The target is a carboxypeptidase regulatory-like domain-containing protein from Nostocales.

Target sequence: MQVVEGSYTPILIPLQPAYTLAGTLTDSKGNPIAGAKVEAIDNSSKSSVISITNNAGVFYLEQLRQGTYQLKVNTKSVEPNTITIKADANTLQELNLKLP

Starting minibinder: SIVYLEVAGIKIVVFYVDGSRERVDPEDLGIYYDDFSNDPEEVVDDLISIVYNYFKDDDDVLTVSVELIIRLYDENDVLVEVLDYRMRFFFQ

Predicted complex (target, then binder):
Amino acid sequence: MQVVEGSYTPILIPLQPAYTLAGTLTDSKGNPIAGAKVEAIDNSSKSSVISITNNAGVFYLEQLRQGTYQLKVNTKSVEPNTITIKADANTLQELNLKLP
Amino acid sequence: SIVYLEVAGIKIVVFYVDGSRERVDPEDLGIYYDDFSNDPEEVVDDLISIVYNYFKDDDDVLTVSVELIIRLYDENDVLVEVLDYRMRFFFQ
Repeated sequence: MQVVEGSYTPILIPLQPAYTLAGTLTDSKGNPIAGAKVEAIDNSSKSSVISITNNAGVFYLEQLRQGTYQLKVNTKSVEPNTITIKADANTLQELNLKLP
Repeated sequence: SIVYLEVAGIKIVVFYVDGSRERVDPEDLGIYYDDFSNDPEEVVDDLISIVYNYFKDDDDVLTVSVELIIRLYDENDVLVEVLDYRMRFFFQ
């Protein structure tokens, strides 16, 4: 790396990868659930990413960073009730949820 | 302890099936910052209901993205917490 004499060295802030959890929400009979709130909660940053399902029960929880998230559907805990996003070249992960 | 909230921001972006996008002012949907309750979960659910019902019958809308920022204050008007909700609605 060549540094210009008598100049400043710029500070570089590396881009953070963004991850997506995507899949379908179904009831106990396998029917899609539309208009449902699927939520990934990051308690450390006090932020939530929410996806409202379509008529096919499809959701996309986007712009997630590495970390552990609490999962809820319409304020209720689900299985799995947490998910951990680790560094991965594949930024899209499938997550299918079934309500009891 | 927390005694009231402030809706500090609502950003709405509509993504159309033709690939175009549009930022929409909350007032165009009848959303006003001082109309919300003091319960963050009620604010979130009310906002979801308004946005969902406004766009659900529009065949040109593919998705809607909403960001909601809520500030929570104690009885001394001290900011205790900032909540960040990022929502995406899928209609097609």

Nothing here is measured in the lab: every structure and every outcome is a computed prediction.

## Mutant 1: positions 81 and 89

Changing binder Glu81 to Phe and Phe89 to Leu shifts predicted binding sharply for the worse. Both sit on the binder's fourth strand, which pairs with a target strand. Glu81 lies against target Lys46, and Phe89 against target Ile52. The mutant cannot be placed reliably, so its contacts are unknown. Losing a negative charge beside the lysine or shrinking the cover over the isoleucine could each be costly. The starting sequence remains the working design.

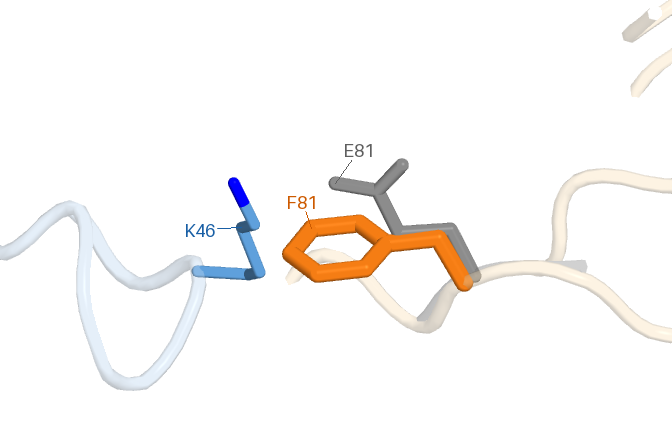
Glu81 to Phe, laid onto the earlier pose by target Lys46, with the old side chain gray, the new one orange and target residues blue. Throughout, dashed lines are the polar contacts of just the one model drawn; the description keeps to bonds found in a majority of the models.

## Mutant 2: positions 85 and 87

Introducing Tyr85 to Thr and Met87 to Val into the binder greatly decreases its predicted affinity. On strand 4, Tyr85 rests on target Ser48 and Met87 on target Ile50. The threonine hydrogen-bonds to that serine and reaches Ile50, while the valine touches both Ile50 and Ile52 of the target.

Elsewhere, binder Leu83 meets target Lys46, binder Asp84 trades its backbone bond with Lys46 for one to target Ser47, and binder Tyr52 leaves target Gly35. These exchanges do not obviously explain so large a drop, though both new side chains offer less surface to bury. Neither is kept.

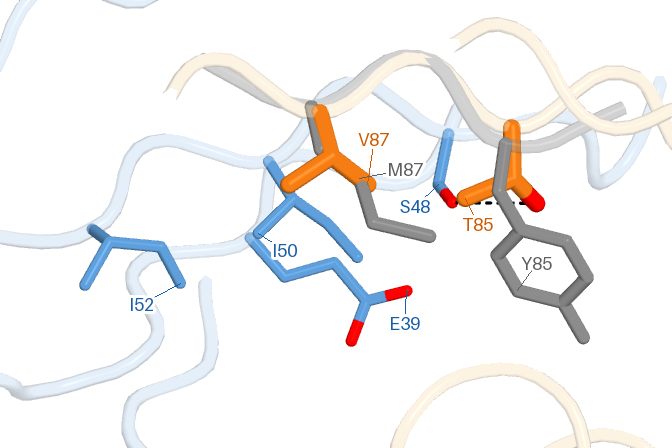
Tyr85 to Thr and Met87 to Val, with target Glu39, Ser48, Ile50 and Ile52.

## Mutant 3: positions 89 and 92

Under Phe89 to Trp and Gln92 to Leu, the binder's computed affinity moves downward. The tryptophan still covers target Ile52, and the terminal leucine grazes target Asn54, as the glutamine did, along with target Tyr60. On the binder's first helix, Tyr52 loses touch with target Gly35. The larger ring may nudge that helix, though the leucine could also contribute. The working design stands.

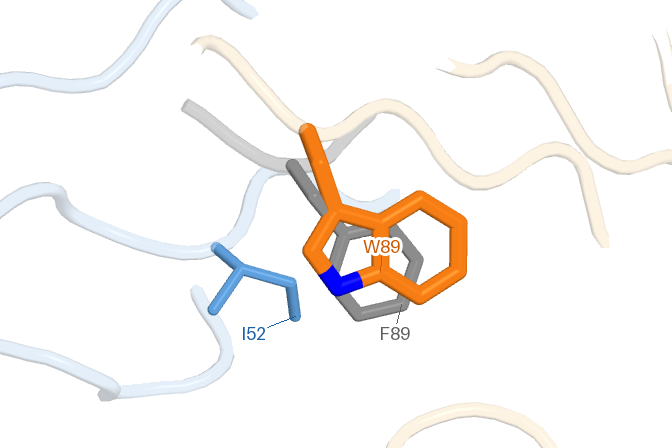
Phe89 to Trp, with target Ile52.

## Mutant 4: positions 41 and 44

The variant with binder Glu41 to Ala and Val44 to Ile shows much weaker predicted binding. Both are on helix 1, where Glu41 only brushes target Thr75, and Val44 target Lys37 and Ile50. No dependable complex emerges, and such faint starting contacts do not explain why. Both mutations are dropped.

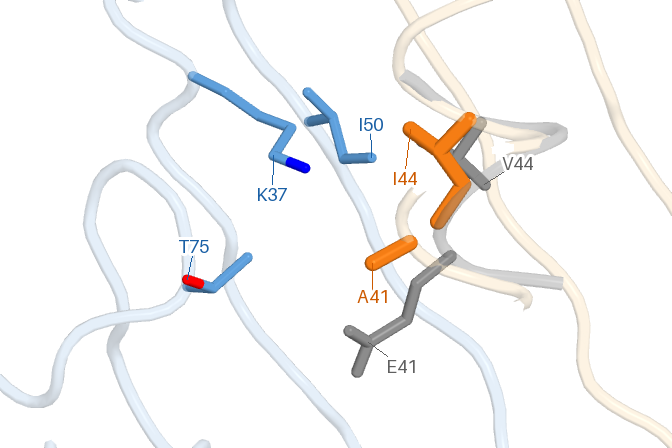
Val44 to Ile and Glu41 to Ala, with target Lys37, Ile50 and Thr75.

## Mutant 5: positions 81 and 87

Placed in the working design, Glu81 to Gln and Met87 to Ile shift predicted binding favorably. Instead of leaning on target Lys46, the neutral glutamine hydrogen-bonds to the backbone of target Ser45. Ile87 spans target Ile50 and Ile52, where methionine reached only the first. A β-branched hydrophobic residue suits both a strand and these nonpolar partners.

Binder Leu83 and Asp84 rearrange just as in mutant 2, so that shift alone cannot account for the gain. Both mutations enter the working design, with their separate shares unknown.

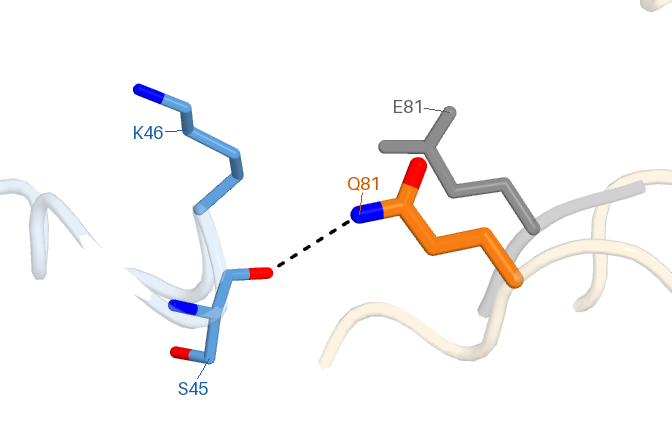
Glu81 to Gln, with target Ser45 and Lys46.

## Mutant 6: positions 41, 85 and 91

Introducing Glu41 to Lys, Tyr85 to Phe and Phe91 to Trp into the binder decreases its expected affinity steeply. The first reverses a charge near target Thr75, the second removes the hydroxyl from the ring lying on target Ser48, and the third enlarges a tail residue with no lasting target contact. The complex is too uncertain to read or to assign blame, and all three are set aside.

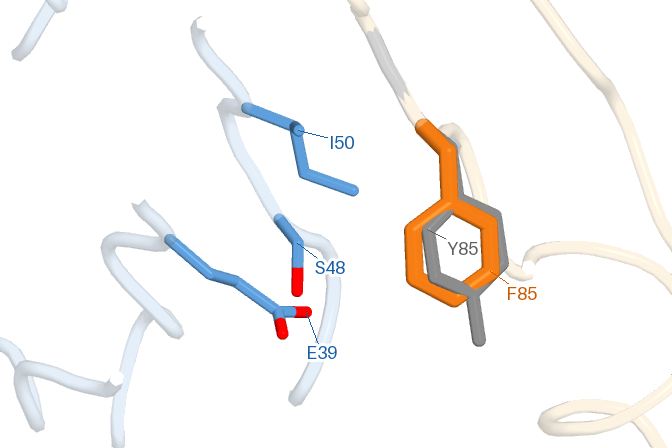
Tyr85 to Phe, laid onto the earlier pose, with target Glu39, Ser48 and Ile50.

## Mutant 7: positions 83, 85 and 91

Under Leu83 to Phe, Tyr85 to Phe and Phe91 to Tyr, the binder's modelled affinity falls a long way. Leu83 lies along target Lys46, where a rigid ring may fit less easily. Again there is no trustworthy placement. Phe85 is common to this mutant and the previous one, hinting that the tyrosine hydroxyl matters, but both also alter position 91. Nothing is carried forward.

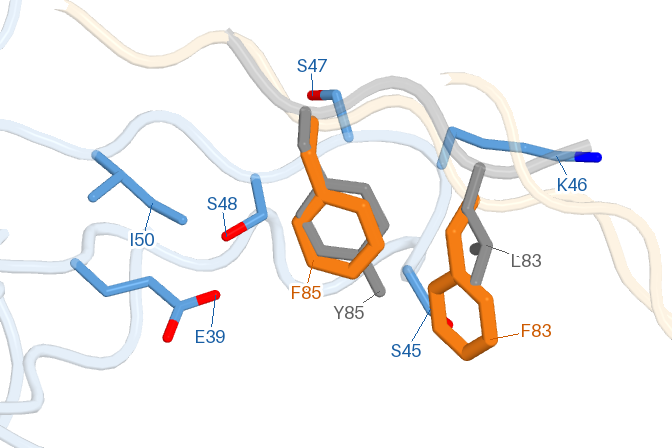
Tyr85 to Phe and Leu83 to Phe, with target Glu39, Ser45, Lys46, Ser47, Ser48 and Ile50.

## Mutant 8: positions 41 and 87

The variant with binder Glu41 to Ser and Ile87 to Val shows reduced predicted binding. Serine gives up the faint contact with target Thr75. Valine still touches target Ile50 and Ile52, but with one carbon fewer it probably fills the space less well, which would also fit mutant 2. The lost glutamate may matter too. The working design keeps Glu41 and Ile87.

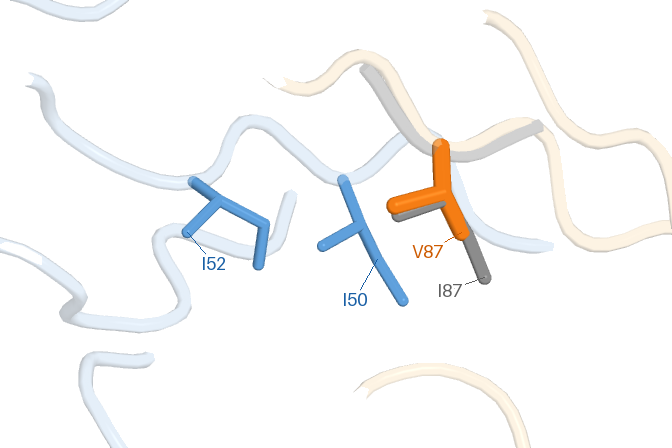
Ile87 to Val, with target Ile50 and Ile52.

## Mutant 9: positions 85 and 91

Tyr85 to Ala and Phe91 to Tyr, placed in the working design, shift computed binding very unfavorably. Alanine removes the whole ring from over target Ser48 and is a poorer strand former, while Phe91 has no persistent target contact to lose. With the binder's position unresolved, the missing ring is the more natural suspect, though Tyr91 also appeared in mutant 7. Neither is retained.

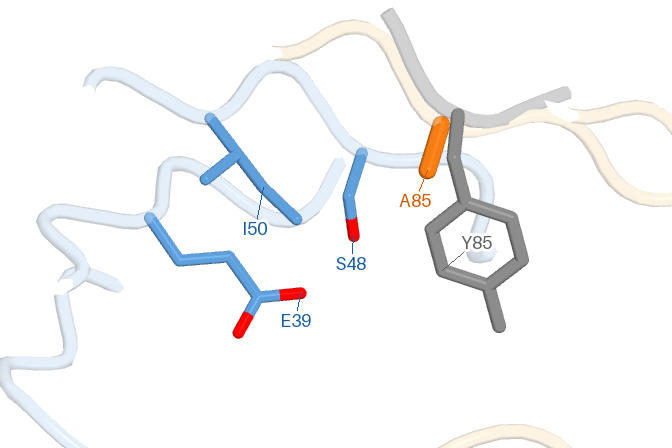
Tyr85 to Ala, laid onto the earlier pose, with target Glu39, Ser48 and Ile50.

## Mutant 10: positions 41 and 89

Introducing Glu41 to His and Phe89 to Leu into the binder greatly lowers its predicted affinity. Histidine removes the negative charge near target Thr75, and leucine replaces the flat ring against target Ile52. As in mutant 1, which shares Leu89, no convincing complex forms. Together with the tryptophan result, this suggests that the site suits phenylalanine's size and shape. The working design is unchanged.

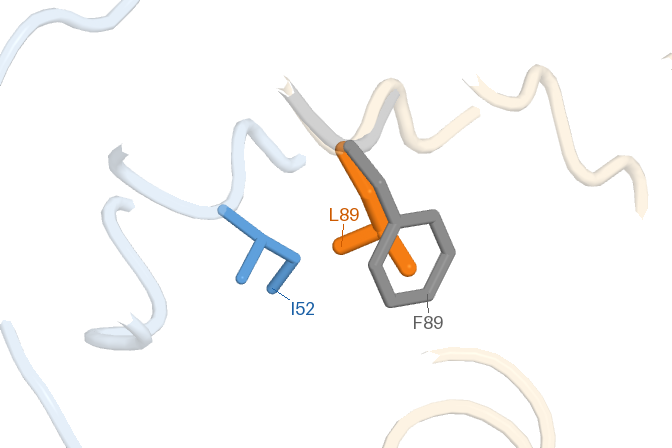
Phe89 to Leu, laid onto the earlier pose, with target Ile52.

## Mutant 11: positions 33, 44 and 90

Under Tyr33 to Asp, Val44 to Leu and Phe90 to Pro, the binder's predicted affinity moves upward. Position 33, in a loop, has no regular target contact before or after. Leu44 settles against target Ile50, which valine only skimmed, and leucine is also the better helix former. Just past strand 4, Phe90 lay against target Asn54 and Tyr60. Proline keeps the tyrosine contact and makes a backbone hydrogen bond to the asparagine, perhaps by holding its carbonyl in position.

Binder Glu41 also gains a salt bridge with target Lys37, and binder Arg88 a backbone hydrogen bond to target Ser51. All three mutations are carried forward, and the credit belongs to the set.

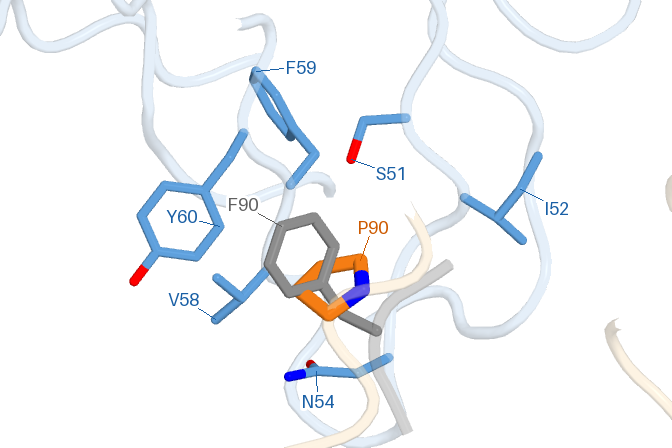
Phe90 to Pro, with target Ser51, Ile52, Asn54, Val58, Phe59 and Tyr60.

## Mutant 12: positions 84 and 91

The variant with binder Asp84 to Val and Phe91 to Leu shows greatly reduced binding in the prediction. Asp84 pairs backbone to backbone with target Ser48, whereas valine only grazes target Ser47 and Ser48. Position 91 brushes target Asn54 either way. Valine normally favors strands, so the lost pairing may mean that this serine-rich stretch prefers a polar neighbor. Both are discarded.

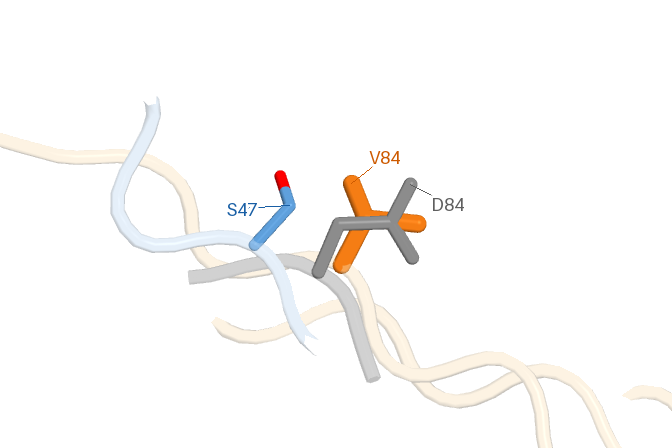
Asp84 to Val, with target Ser47.

## Mutant 13: positions 81 and 86

Putting Gln81 to Gly and Arg86 to Ala into the working design shifts modelled binding unfavorably. Gln81 by now only skims target Ser45 and Lys46, and glycine loses even that. Arg86 makes backbone bonds with target Ser48 and Ile50, of which alanine keeps only the latter. Two residues with low strand propensity plausibly loosen this end of the pairing, and neither is adopted.

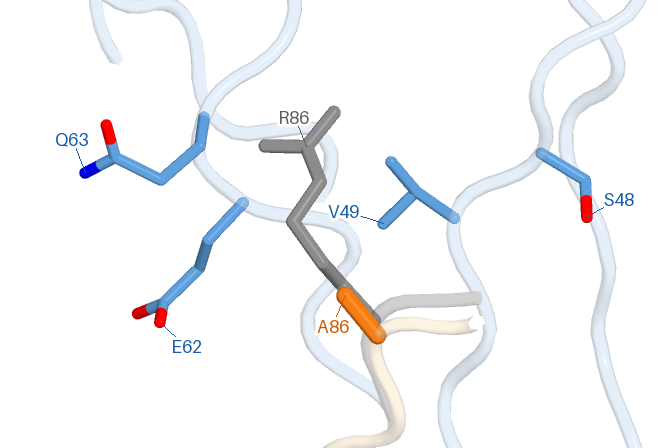
Arg86 to Ala, with target Ser48, Val49, Glu62 and Gln63.

## Mutant 14: positions 86 and 91

Introducing Arg86 to His and Phe91 to His into the binder sharply decreases its computed affinity. His86 retains the backbone bonds with target Ser48 and Ile50. His91 gains a backbone hydrogen bond to target Asn54, while binder Pro90 loses its own. That swap hardly explains the size of the drop. Like alanine, histidine lacks arginine's reach and dependable positive charge, which may count near target Glu62. The working design stays as it is.

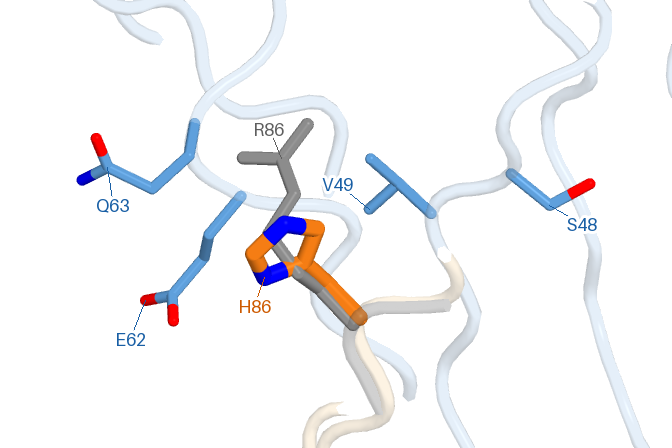
Arg86 to His, with target Ser48, Val49, Glu62 and Gln63.

## Mutant 15: positions 71, 81 and 90

Under Arg71 to Tyr, Gln81 to Arg and Pro90 to Phe, the binder's expected affinity declines. Position 71, on strand 3, makes no sustained target contact in either form, and Arg81 hydrogen-bonds to the backbone of target Ser45. The restored Phe90 still meets target Tyr60, but the bond to target Asn54 disappears, as does the one from binder Arg88 to target Ser51. Both bonds arrived in the mutant that brought proline, which supports a role for it without isolating it. None of the three is kept.

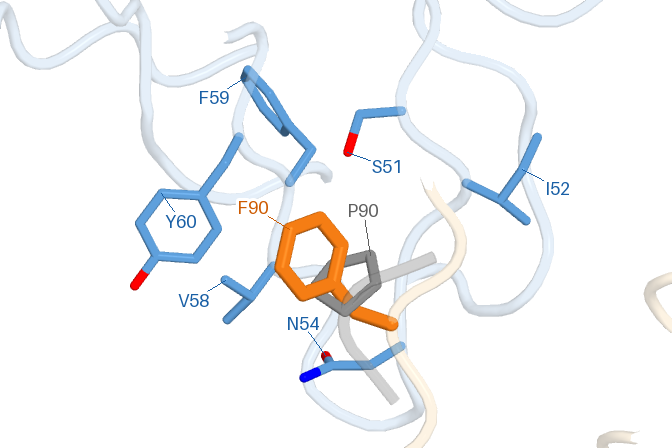
Pro90 to Phe, with target Ser51, Ile52, Asn54, Val58, Phe59 and Tyr60.

## Mutant 16: positions 63 and 88

The variant with binder Thr63 to Ser and Arg88 to Lys shows improved predicted binding. Position 63, on strand 3, engages the target in neither form. Lys88 preserves arginine's backbone bonds to target Ile50, Ser51 and Ile52 and its salt bridge with target Glu62, and now also nestles against that glutamate. The shorter side chain may fit more snugly, although an indirect effect of the serine cannot be excluded. Both join the working design.

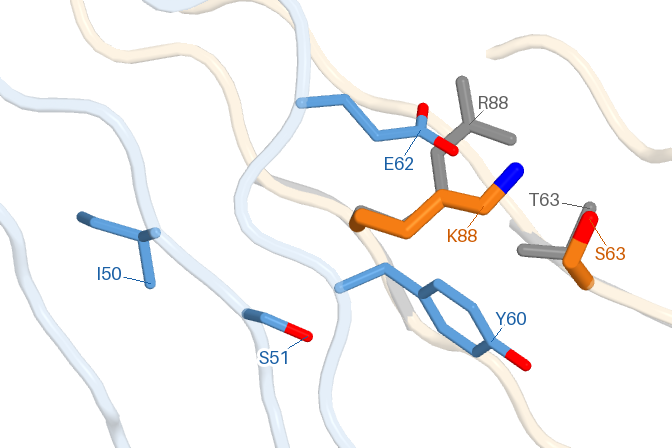
Arg88 to Lys and Thr63 to Ser, with target Ile50, Ser51, Tyr60 and Glu62.

## Mutant 17: positions 44 and 89

In the working design, Leu44 to Phe and Phe89 to Leu shift predicted binding strongly for the worse. They exchange the side chains that cover target Ile50 and Ile52, and the mutant finds no reliable position. Phe44 may crowd the helix against the target, but Leu89 has accompanied this result twice before and could be sufficient. Both are left out.

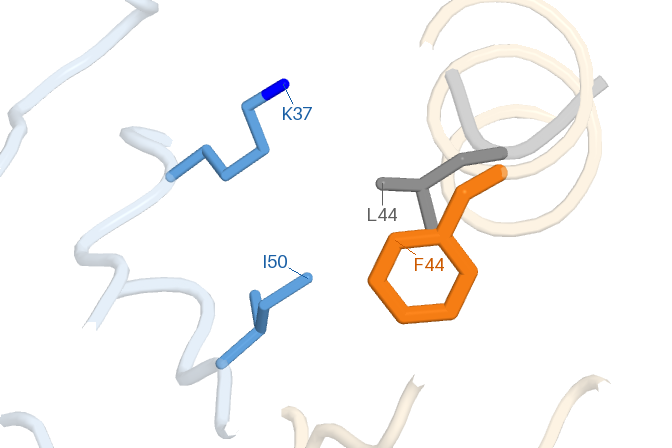
Leu44 to Phe, laid onto the earlier pose, with target Lys37 and Ile50.

## The final design

Mutant 16 is the best overall, with a confidently modelled interface and predicted binding far better than at the start. It carries Tyr33 to Asp, Val44 to Leu, Thr63 to Ser, Glu81 to Gln, Met87 to Ile, Arg88 to Lys and Phe90 to Pro.

Final sequence: SIVYLEVAGIKIVVFYVDGSRERVDPEDLGIYDDDFSNDPEEVLDDLISIVYNYFKDDDDVLSVSVELIIRLYDENDVLVQVLDYRIKFPFQ

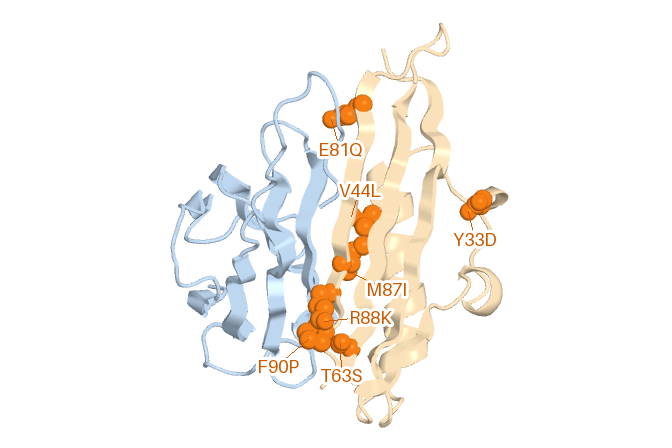
The whole final complex, with the target pale blue, the binder pale orange and side chains that differ from the start as orange spheres.

## What this target wants

The predictions favor a binder strand that pairs with the target from Ser48 to Ile52, through the backbones of binder positions 84, 86 and 88. They also favor well-fitted hydrophobic cover for target Ile50 and Ile52, supplied by Ile87 and Phe89 from the strand and by Leu44, Ile48 and Tyr52 from the helix.

Around that core, the preferred charges are binder Asp45 against target Lys37 and binder Lys88 against target Glu62, with Asp84 and Arg86 retained. At one end, binder Gln81 bonds to target Ser45, Leu83 lies along target Lys46, and Tyr85 covers target Ser48. At the other, binder Pro90 meets target Asn54 and Tyr60.

The predictions argue against leucine or tryptophan at binder position 89, valine at 84 or 87, isoleucine or phenylalanine at 44, and replacing Tyr85 or Arg86. Every mutant altering binder Glu41 or Phe91 also fares worse, so a sparse contact is no assurance that a position is free to change. Since no mutation is tested alone, each of these preferences is an inference from combinations.